Researcher: The chemical problem here is a mixed surface. One patch of the target is basic, the next is oily, and beyond that lie acidic side chains, so a small binder has to satisfy all three at once. The target is the bacterial anaerobic ribonucleoside-triphosphate reductase activating protein, and the binder is a 73-residue minibinder.

Target sequence: MFKGLQKVTLIDFPGVIAATVFTGGCNFRCPWCHNWGLVDPGSVREAPDIEESEILEYLDSRAGRIGGVCVTGGEPTLHGIKLVPFFEKLKQRGLKVKLDTNGYEPEILQMYIRRGVIDYIAMDIKNTFQKYAPTAGLSGLDLTRIERSIAVIRTSGLPHTFRTTVVPGMVDRDEIGEFEQIAGETVVIQGYRDILQEMLVEAERRG
Starting design: MDEAEDELVDMALDTIDDYRKKGIEPLFAHLVMNKKTGNIYHLILAEDPDGKILVVLKADKNGKISHYEFPLR

Computed backbone of the complex, before any changes:
């Protein structure tokens, strides 16, 4: 289930010093997926698992310093109810839980919300409706699932963000008005620029 | 290496706390390994009124810890 742990993040959970937990598997095949190793079934099988106990031990050892956990990956909702015990353990520790999702499982989102196991939701708006399926890399994509997830999130009473990653040649910033019509509210634009790789290059050049 | 990684994490949290006390805003923090060299980095991007600073917390393959920082263009 768990494939990675980023021990400190300032970005993945706005306003919270957090850890990021990565789940394996995804129901989308986005061509520009930043986490492709968590999406491709062969790569997921080859990547080592991280034990839930190892994640919890890390969080316990930094109690008072880490205030939340962003659960992301491929697609966390793919794991459905199996992820609920982990969320509950995070909540029992007083940690805030943020869920990243592509929004393709509205029933799972509703279940997480109803169980009170998440505190914040970020959902991707992949593109305009006309470009959604190619951007998600999924022929036969059911757009009604996207629409239902948006409605579930907007009526949840939870803090949330709808976000779109701009990708030159695929996802166009000039179409933000359409992304916002899909979401029914403001959409946060994220750049494709790989800031981590840029910083790593500079760190290695200088060091 | 778990010991060196844990030390870098603690140093990063200390840096974040120290910078916030000094009015330097931490914007990004990330732990990454260069698999070719075995070096582990905890990178911290921060911003003060003079611009952006990259803080590098590094452990080499032998566990030797170093710390450097520089303005980022």
């Amino acid at each position: 289930m768990f494939k990675g742990l980023q021990k400190v993040t300032l970005i993945d959970f706005p306003g919270v010093i957090a850890a990021t937990v990565f789940t394996g598997g995804c129901n989308f095949r986005c061509p520009w997926c930043h986490n492709w190793g968590l999406v491709d079934p062969g790569s997921v099988r080859e990547a080592p698992d991280i034990e839930e106990s190892e994640i919890l031990e890390y969080l316990d050892s930094r109690a008072g310093r880490i205030g939340g956990v962003c659960v992301t990956g491929g697609e966390p909702t793919l794991h459905g109810i199996k992820l609920v015990p982990f969320f509950e353990k995070l909540k029992q520790r007083g940690l805030k839980v943020k869920l990243d999702t592509n929004g393709y499982e509205p029933e799972i989102l509703q279940m997480y919300i109803r169980r009170g196991v998440i505190d914040y939701i970020a959902m991707d708006i992949k593109n305009t409706f006309q470009k959604y399926a190619p951007t998600a890399g999924l022929s036969g994509l059911d757009l009604t699932r996207i629409e239902r997830s948006i409605a579930v999130i907007r009526t949840s009473g939870l803090p949330h963000t709808f976000r779109t990653t701009v990708v030159p040649g695929m996802v166009d910033r000039d179409e933000i008005g359409e992304f916002e019509q899909i979401a029914g509210e403001t959409v946060v634009i994220q750049g494709y620029r790989d800031i981590l790789q840029e910083m790593l290059v500079e760190a290695e050049r200088r060091g | 290496m778990d010991e060196a990684e844990d030390e870098l994490v603690d140093m990063a949290l200390d840096t974040i706390d120290d910078y916030r006390k000094k009015g330097i805003e931490p914007l990004f923090a990330h732990l990454v390994m260069n698999k070719k060299t075995g070096n582990i980095y905890h990178l911290i991007l921060a911003e003060d009124p003079d611009g952006k600073i990259l803080v590098v917390l590094k452990a080499d393959k032998n566990g030797k810890i170093s710390h450097y920082e520089f303005p980022l263009r």

How does the starting design meet that surface?

Modeller: Its first helix lines up acids against the target's Lys7, Arg62 and Arg65. Its strands cover the target's Leu10, Ile11, Ile195, Leu196, Met199 and Leu200, and reach Glu202 and Glu204. Structures and binding effects alike are computed here; nothing is measured. The starting design is the first baseline.

Researcher: Take p.Asp10Glu/p.Tyr41Phe first. What do the old residues do?

Modeller: Binder Asp10 forms a salt bridge with target Arg62, and binder Tyr41 packs on target Leu200 and Glu204. The candidate is predicted to weaken binding, so the baseline stays. Glu10 pairs with Arg65 instead, while Phe41 keeps its packing and adds Ala203. Phe lacks the polar hydroxyl of Tyr, which may matter beside Glu204, but the two substitutions are not separated.

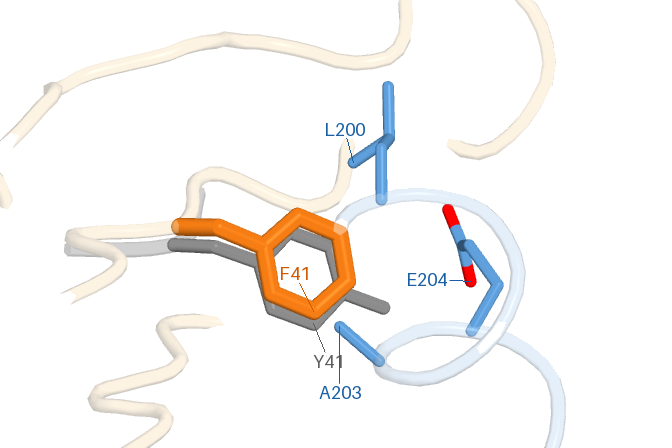
Close-up of p.Tyr41Phe with target residues Leu200, Ala203 and Glu204; the old side chain is gray, the new one orange and the target blue. Here and below, any dashes link polar atoms that lie close in one sampled model; the text follows the consensus of the predictions, so the two can differ.

Researcher: Next is p.Ile16Val/p.Phe28Lys/p.Leu43Asn/p.Tyr68His. In the baseline, Ile16 packs on target Leu10, Phe28 on Ile11, Ile195, Leu196 and Met199, and Leu43 on Met199 and Leu200.

Modeller: And binder Tyr68 hydrogen-bonds to the backbone of target Ala203 while packing on Arg206 and Gly207. By the score this candidate is far inferior, and the baseline is unchanged. The model does not settle on a reliable placement, so there are no new contacts to read. A likely factor is that Lys and Asn bring charge and polarity to an oily patch.

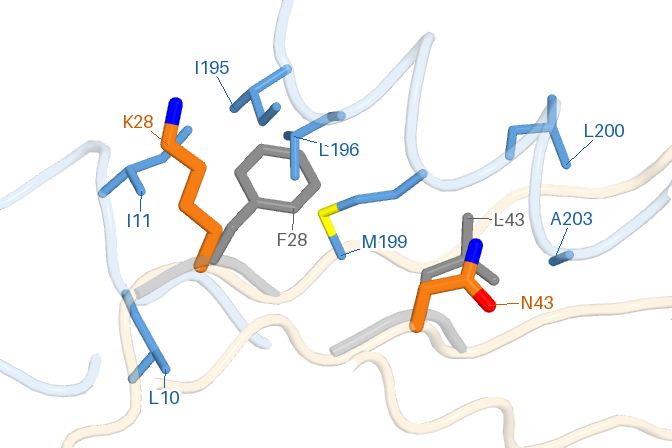
Close-up of p.Phe28Lys and p.Leu43Asn with target residues Leu10, Ile11, Ile195, Leu196, Met199, Leu200 and Ala203.

Researcher: What about p.Leu13Met/p.Leu43Tyr?

Modeller: Binder Leu13 packs on target Val8 and Arg65, and its backbone hydrogen-bonds to Arg65; Leu43 covers Met199 and Leu200. The pair is computed to be strongly unfavorable, and the baseline holds. Again the complex has no dependable pose. Tyr is bulkier and more polar than Leu, which may suit position 43 poorly, though Leu13Met could contribute too.

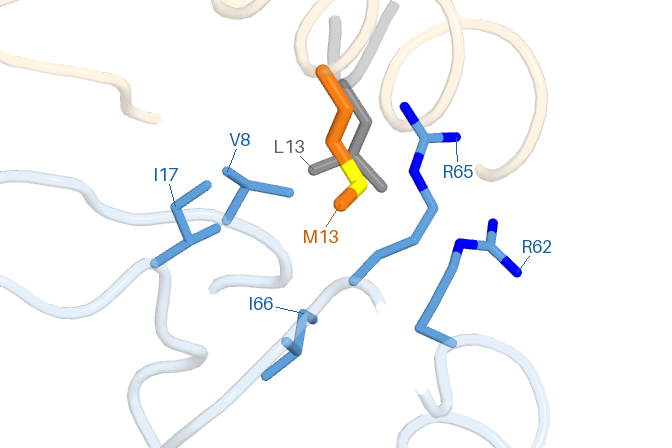
Close-up of p.Leu13Met with target residues Val8, Ile17, Arg62, Arg65 and Ile66.

Researcher: Position 13 comes up again in p.Leu13Tyr/p.Asn34His. Asn34 hydrogen-bonds to target Glu204 in the baseline.

Modeller: Leu13 still has the contacts just described. Binding is predicted to weaken, and neither substitution is kept. Yet Tyr13 packs on target Val8, Ile17, Arg62 and Arg65 and hydrogen-bonds to Tyr58. His34 packs on Leu200 and Glu204 without the former hydrogen bond, and the backbone hydrogen bond from binder Asp6 to Arg62 disappears. The richer contacts at position 13 do not explain the poorer result.

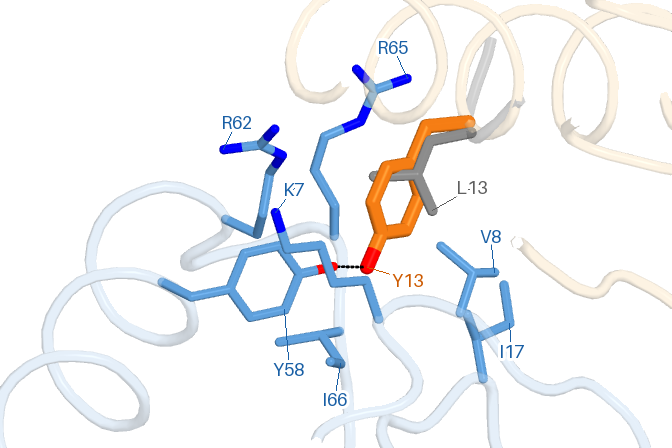
Close-up of p.Leu13Tyr with target residues Lys7, Val8, Ile17, Tyr58, Arg62, Arg65 and Ile66.

Researcher: Then p.Asp6Glu/p.Asn34Ser/p.Ile40Leu. What is at stake?

Modeller: Binder Asp6 forms salt bridges with target Lys7 and Arg62, plus a backbone hydrogen bond to Arg62. Asn34 bonds to Glu204, and Ile40 has no lasting contact. This candidate is superior by the score, and all three substitutions enter the baseline. Glu6 and Ser34 preserve those interactions, Leu40 still touches nothing steadily, and Tyr41 gains packing on Ala203. Leu13 loses its backbone hydrogen bond to Arg65. Charge at 6 and hydrogen bonding at 34 are conserved, but the contacts do not show where the gain arises.

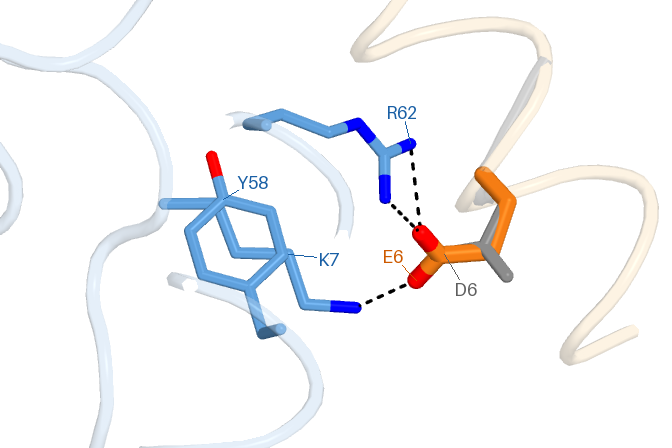
Close-up of p.Asp6Glu with target residues Lys7, Tyr58 and Arg62.

Researcher: From that baseline, consider p.Ala29Gly/p.Leu43Val.

Modeller: Binder Ala29 packs on target Leu10, and Leu43 on Met199 and Leu200. The change is computed to be highly unfavorable; both originals remain. No trustworthy arrangement emerges. Both replacements trim nonpolar surface, which plausibly costs packing, but their shares cannot be told apart.

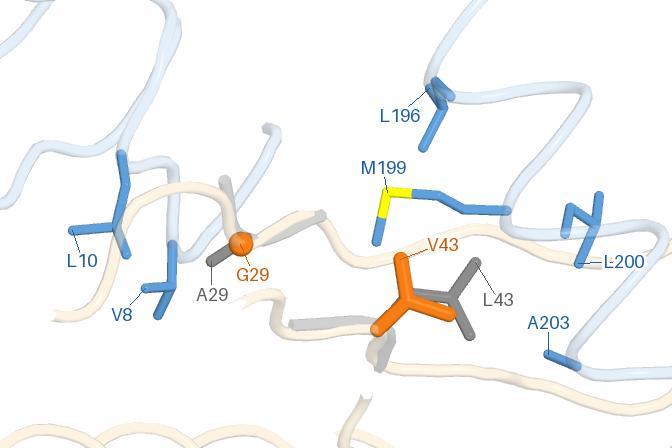
Close-up of p.Leu43Val and p.Ala29Gly with target residues Val8, Leu10, Leu196, Met199, Leu200 and Ala203.

Researcher: And p.Phe28Glu/p.His30Gln/p.Leu43Val/p.Tyr68Leu? Phe28 now packs on target Ile11, Leu196 and Met199.

Modeller: His30 hydrogen-bonds to target Gln6 and packs on Gln6 and Leu196; Leu43 and Tyr68 act as before. Binding is predicted to weaken greatly, so the baseline stands. Glu28 touches only Ile11 and Ile195, Val43 only Met199, and Leu68 nothing steadily. Gln30 keeps its hydrogen bond, but the one from the Leu31 backbone to Gln6 is lost. A charged Glu among oily residues is a probable liability within this group.

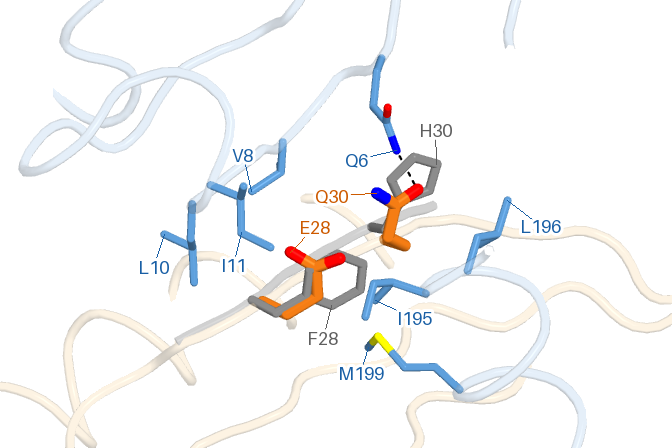
Close-up of p.Phe28Glu and p.His30Gln with target residues Gln6, Val8, Leu10, Ile11, Ile195, Leu196 and Met199.

Researcher: How does p.Asp10Glu/p.His30Ile/p.Phe70Gln fare? Asp10 pairs with target Arg62, and His30 bonds to Gln6.

Modeller: Binder Phe70 also packs on target Glu202 and Arg206. The candidate is inferior by a wide margin, by the score, and is dropped. Glu10 bridges both Arg62 and Arg65. Ile30 retains packing on Gln6 and Leu196 but not the hydrogen bond, since its side chain is nonpolar. Gln70 hydrogen-bonds to the backbone of Glu202 but leaves Arg206. The lost bond at 30 may contribute; the extra salt bridge evidently does not compensate.

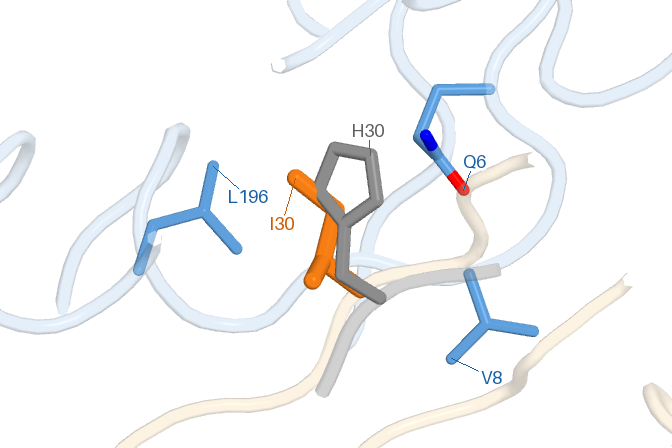
Close-up of p.His30Ile with target residues Gln6, Val8 and Leu196.

Researcher: Now p.Arg20Trp/p.Leu45Met.

Modeller: Binder Arg20 packs on target Ile17, and Leu45 on Met199. The prediction is neutral: binding is computed to be about the same, and the baseline is retained. Trp20 and Met45 keep those contacts, and Ile16 adds one with Ile17. Preserved packing is consistent with the flat result.

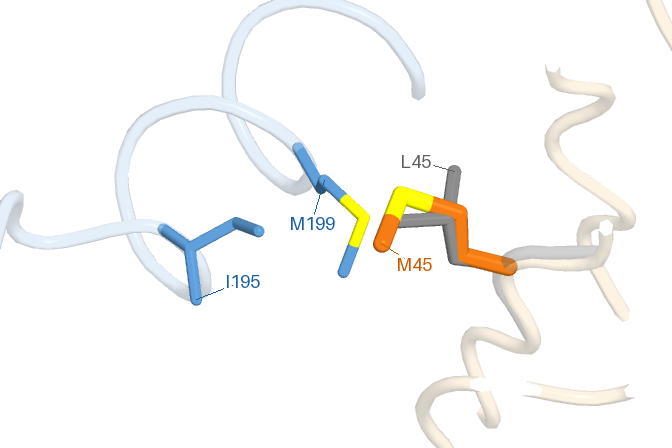
Close-up of p.Leu45Met with target residues Ile195 and Met199.

Researcher: What of p.Glu6Trp/p.Asp10Glu/p.Lys36Glu?

Modeller: Binder Glu6 has its salt bridges to target Lys7 and Arg62 and its backbone hydrogen bond to Arg62. Asp10 pairs with Arg62, and Lys36 merely grazes Glu204. This set is computed to be severely unfavorable and is not carried forward. Trp6 packs on Tyr58, Ser61 and Arg62 and keeps the backbone hydrogen bond. Glu10 turns to Arg65, and Glu36 makes no lasting contact. Neutral Trp cannot replace the salt bridges of Glu6, a plausible part of the loss.

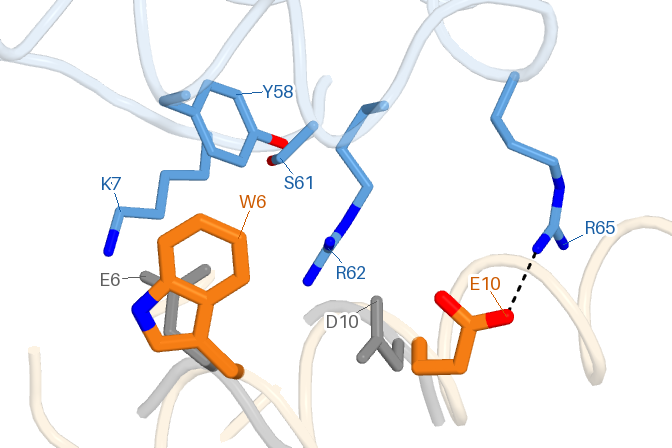
Close-up of p.Glu6Trp and p.Asp10Glu with target residues Lys7, Tyr58, Ser61, Arg62 and Arg65.

Researcher: Position 28 returns with p.Phe28Ile/p.Thr37Ser. Phe28 sits on target Ile11, Leu196 and Met199; does Thr37 do much?

Modeller: Only a marginal touch on target Glu204. The candidate is predicted to strengthen binding, and both substitutions join the baseline. Ile28 packs on Ile11, Ile195 and Met199, Ser37 is as peripheral as Thr37, and Leu72 gains contact with Glu202. His30 loses packing on Gln6, and Val32 on Leu196. Ile keeps position 28 nonpolar, but the contacts do not explain why it outdoes Phe, or whether Ser37 helps.

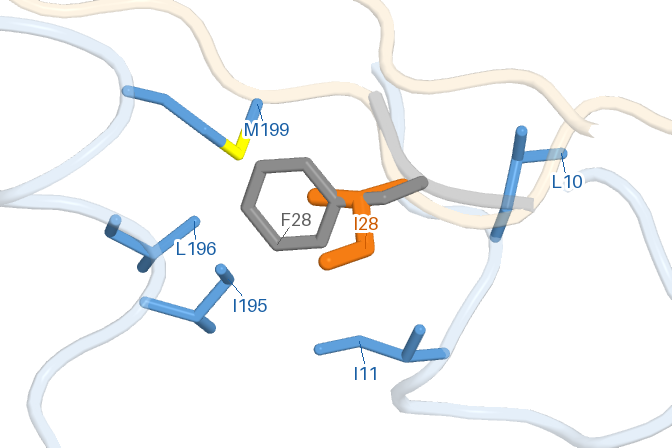
Close-up of p.Phe28Ile with target residues Leu10, Ile11, Ile195, Leu196 and Met199.

Researcher: Next, p.Asp17Glu/p.Asp50Asn.

Modeller: Binder Asp17 forms a salt bridge with target Arg65; Asp50 has no steady contact. The score places this candidate level with the baseline, which is kept. Glu17 holds the same salt bridge, Asn50 remains uninvolved, and Asp10 also reaches Arg65. The unchanged charge at 17 fits the unchanged result.

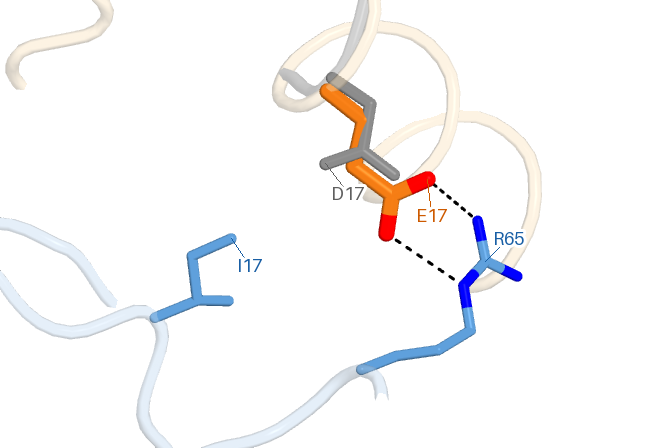
Close-up of p.Asp17Glu with target residues Ile17 and Arg65.

Researcher: And p.Glu5Ala/p.Asp10Tyr/p.Tyr41Phe/p.Leu43Val? Glu5 pairs with target Lys7, and Asp10 with Arg62.

Modeller: Tyr41 packs on target Leu200, Ala203 and Glu204, and Leu43 on Met199 and Leu200. Binding is predicted to be much weaker, leaving the baseline as it is. The model finds no convincing pose. Two acids facing basic residues vanish together, a likely but unisolated cause.

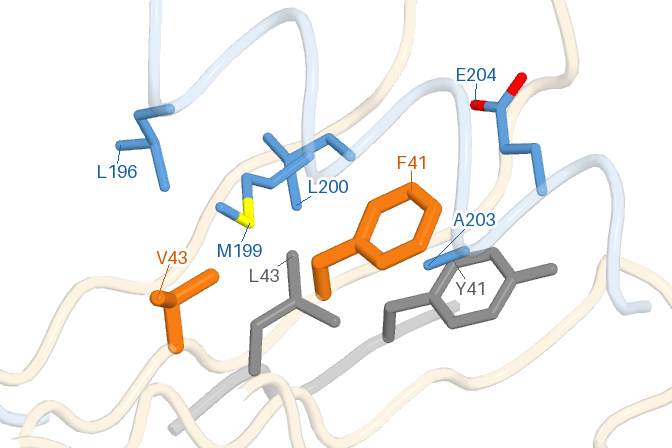
Close-up of p.Tyr41Phe and p.Leu43Val with target residues Leu196, Met199, Leu200, Ala203 and Glu204.

Researcher: Consider p.Ile16Asn/p.Ile28Tyr/p.Val32Tyr.

Modeller: Binder Ile16 packs on target Leu10 and Ile17, Ile28 on Ile11, Ile195 and Met199, and Val32 on Leu200. The trio is far inferior by the score and is discarded. Its placement is too uncertain to interpret. All three replacements add polarity to nonpolar contacts, which may be the shared problem.

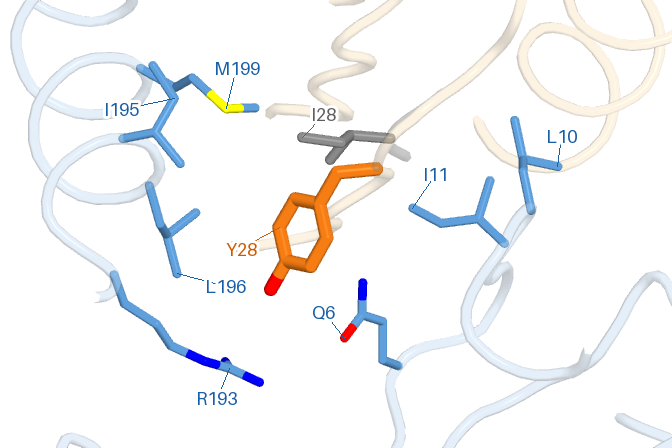
Close-up of p.Ile28Tyr with target residues Gln6, Leu10, Ile11, Arg193, Ile195, Leu196 and Met199.

Researcher: What happens with p.Asp17Val/p.Ala29Ile/p.Leu54Ala?

Modeller: Asp17 pairs with target Arg65, Ala29 packs on Val8 and Leu10, and Leu54 on Met199. The candidate is computed to be unfavorable, so none of it is kept. Val17 loses steady contact, although Asp10 now reaches Arg65. Ile29 adds Thr9, and Ala54 still meets Met199, but Ile28 leaves Ile195 and Met199. Neutral Val cannot form the salt bridge, one plausible cost among three changes.

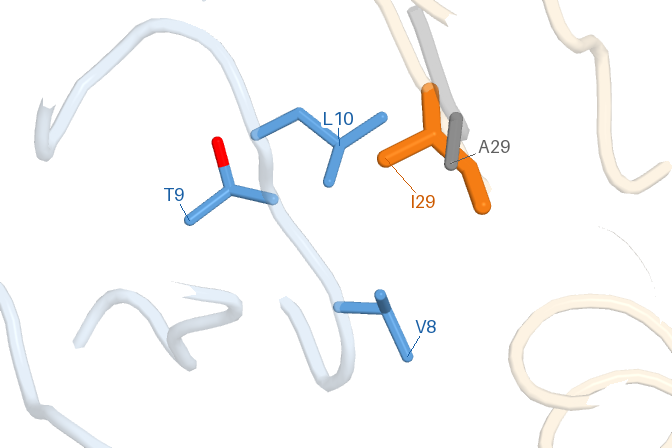
Close-up of p.Ala29Ile with target residues Val8, Thr9 and Leu10.

Researcher: Then p.Pro26Ser/p.His30Gln/p.Leu45Ile/p.Leu72Glu.

Modeller: Pro26 lightly brushes target Leu10. His30 hydrogen-bonds to Gln6 and packs on Leu196, Leu45 packs on Met199, and Leu72 on Glu202. A large loss of binding is predicted, and the baseline persists. Gln30 packs on Gln6 and Leu196 without the hydrogen bond, and Ile45 keeps Met199. Ser26 and Glu72 have no lasting contacts, and Ile28 again leaves Ile195 and Met199. Glu72 would put like charge near Glu202, which may contribute.

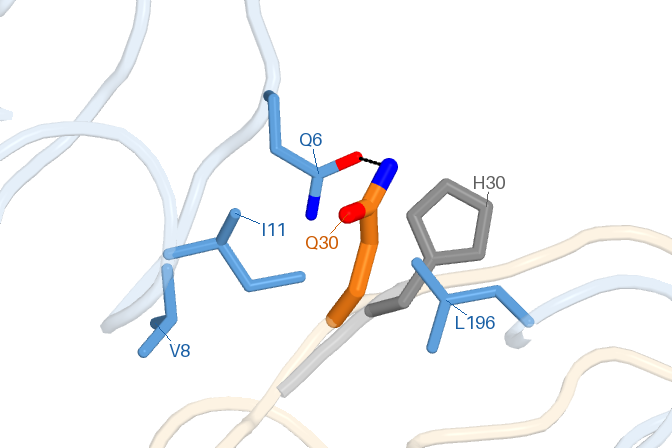
Close-up of p.His30Gln with target residues Gln6, Val8, Ile11 and Leu196.

Researcher: And p.Glu5Arg/p.Ala29Ile?

Modeller: Glu5 has its salt bridge with target Lys7, and Ala29 packs on Val8 and Leu10. This pair is computed to be very unfavorable and goes no further. Arg5 makes no steady contact, while Ile29 again adds Thr9. The hydrogen bonds to Gln6 from His30 and from the Leu31 backbone are gone. Placing Arg opposite Lys7 brings like charges together, a reasonable suspect.

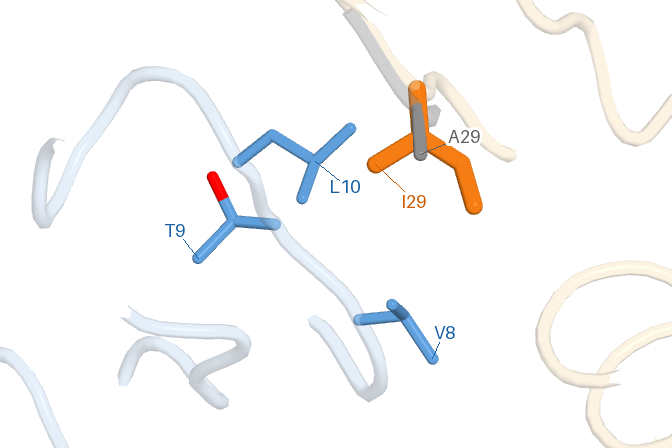
Close-up of p.Ala29Ile with target residues Val8, Thr9 and Leu10.

Researcher: Now p.Val9Ala/p.Asp17Glu/p.Leu31Met/p.Pro71Arg. Val9 packs on target Lys7 and Tyr58.

Modeller: Asp17 pairs with target Arg65, the Leu31 backbone hydrogen-bonds to Gln6, and Pro71 has no lasting contact. The candidate is superior by the score, and all four substitutions are adopted. Ala9 keeps Lys7 but not Tyr58; Glu17 and Met31 preserve their interactions; Arg71 just reaches Arg206. Leu13 gains Ile66, Ile28 gains Tyr192 but loses Ile195, and the Ala29 backbone hydrogen-bonds to Thr9. Glu6 gives up its salt bridge to Lys7 and its backbone hydrogen bond to Arg62. With gains and losses mixed, the contacts do not identify the source of the improvement.

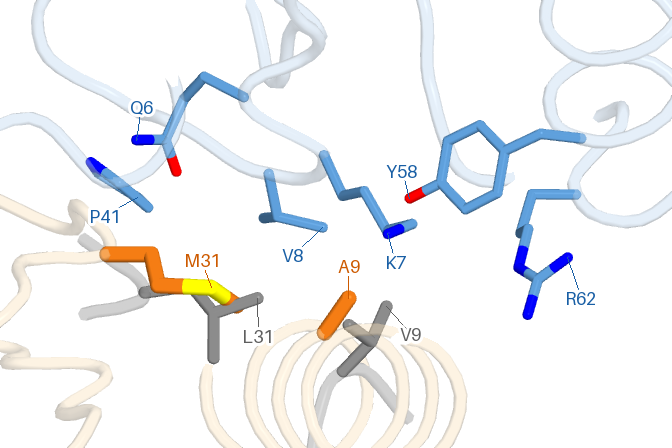
Close-up of p.Val9Ala and p.Leu31Met with target residues Gln6, Lys7, Val8, Pro41, Tyr58 and Arg62.

Researcher: If the series ends there, which design is best overall?

Modeller: That latest baseline, computed to be far superior to the starting design, with a confidently predicted interface.

Final design: MDEAEEELADMALDTIEDYRKKGIEPLIAHMVMSKKSGNLYHLILAEDPDGKILVVLKADKNGKISHYEFRLR

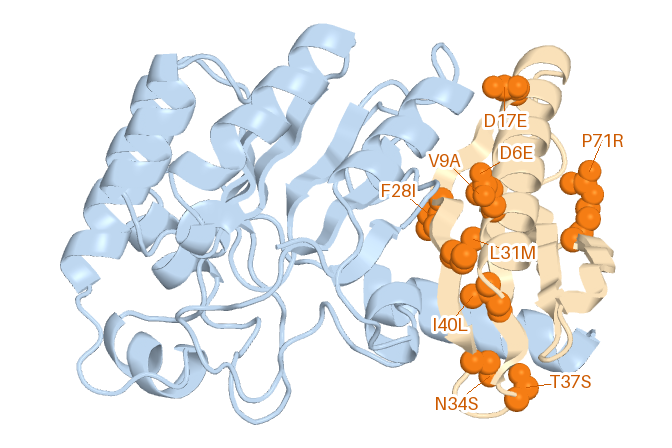
The whole final complex, with the target pale blue, the binder pale orange, and side chains that differ from the starting design shown as orange spheres.

Researcher: So what does this target want from a binder?

Modeller: The predictions favor an acidic helix face: Glu5, Glu6, Asp10, Asp14 and Glu17 against the target's Lys7, Arg62 and Arg65. Asp or Glu serves at 6 and 17. At 10, Glu occurs only in losing combinations, so Asp is the safer choice; position 14 is never varied. Neutral or basic replacements at these acids are best avoided.

Beside them, the predictions favor Leu13 and Ile16, and on the strands Ile28, Val32 and Leu43, all nonpolar. Ile or Phe works at 28, whereas Lys, Glu and Tyr appear only in losing candidates. Leu43 looks demanding, since Val, Asn and Tyr all accompany losses. Ala29 seems best left alone, with both Gly and Ile in losing sets. Position 45 tolerates Met.

Polar partners matter too: His30 for target Gln6, a small hydrogen-bonding residue such as Ser34 for Glu204, and Tyr41 and Tyr68 near the acidic end, with Phe70 packing alongside. Extra contacts alone are a poor guide, as Tyr13 shows. Every candidate combines substitutions, so these position-by-position preferences remain inferences, and whether the final design really binds is unknown.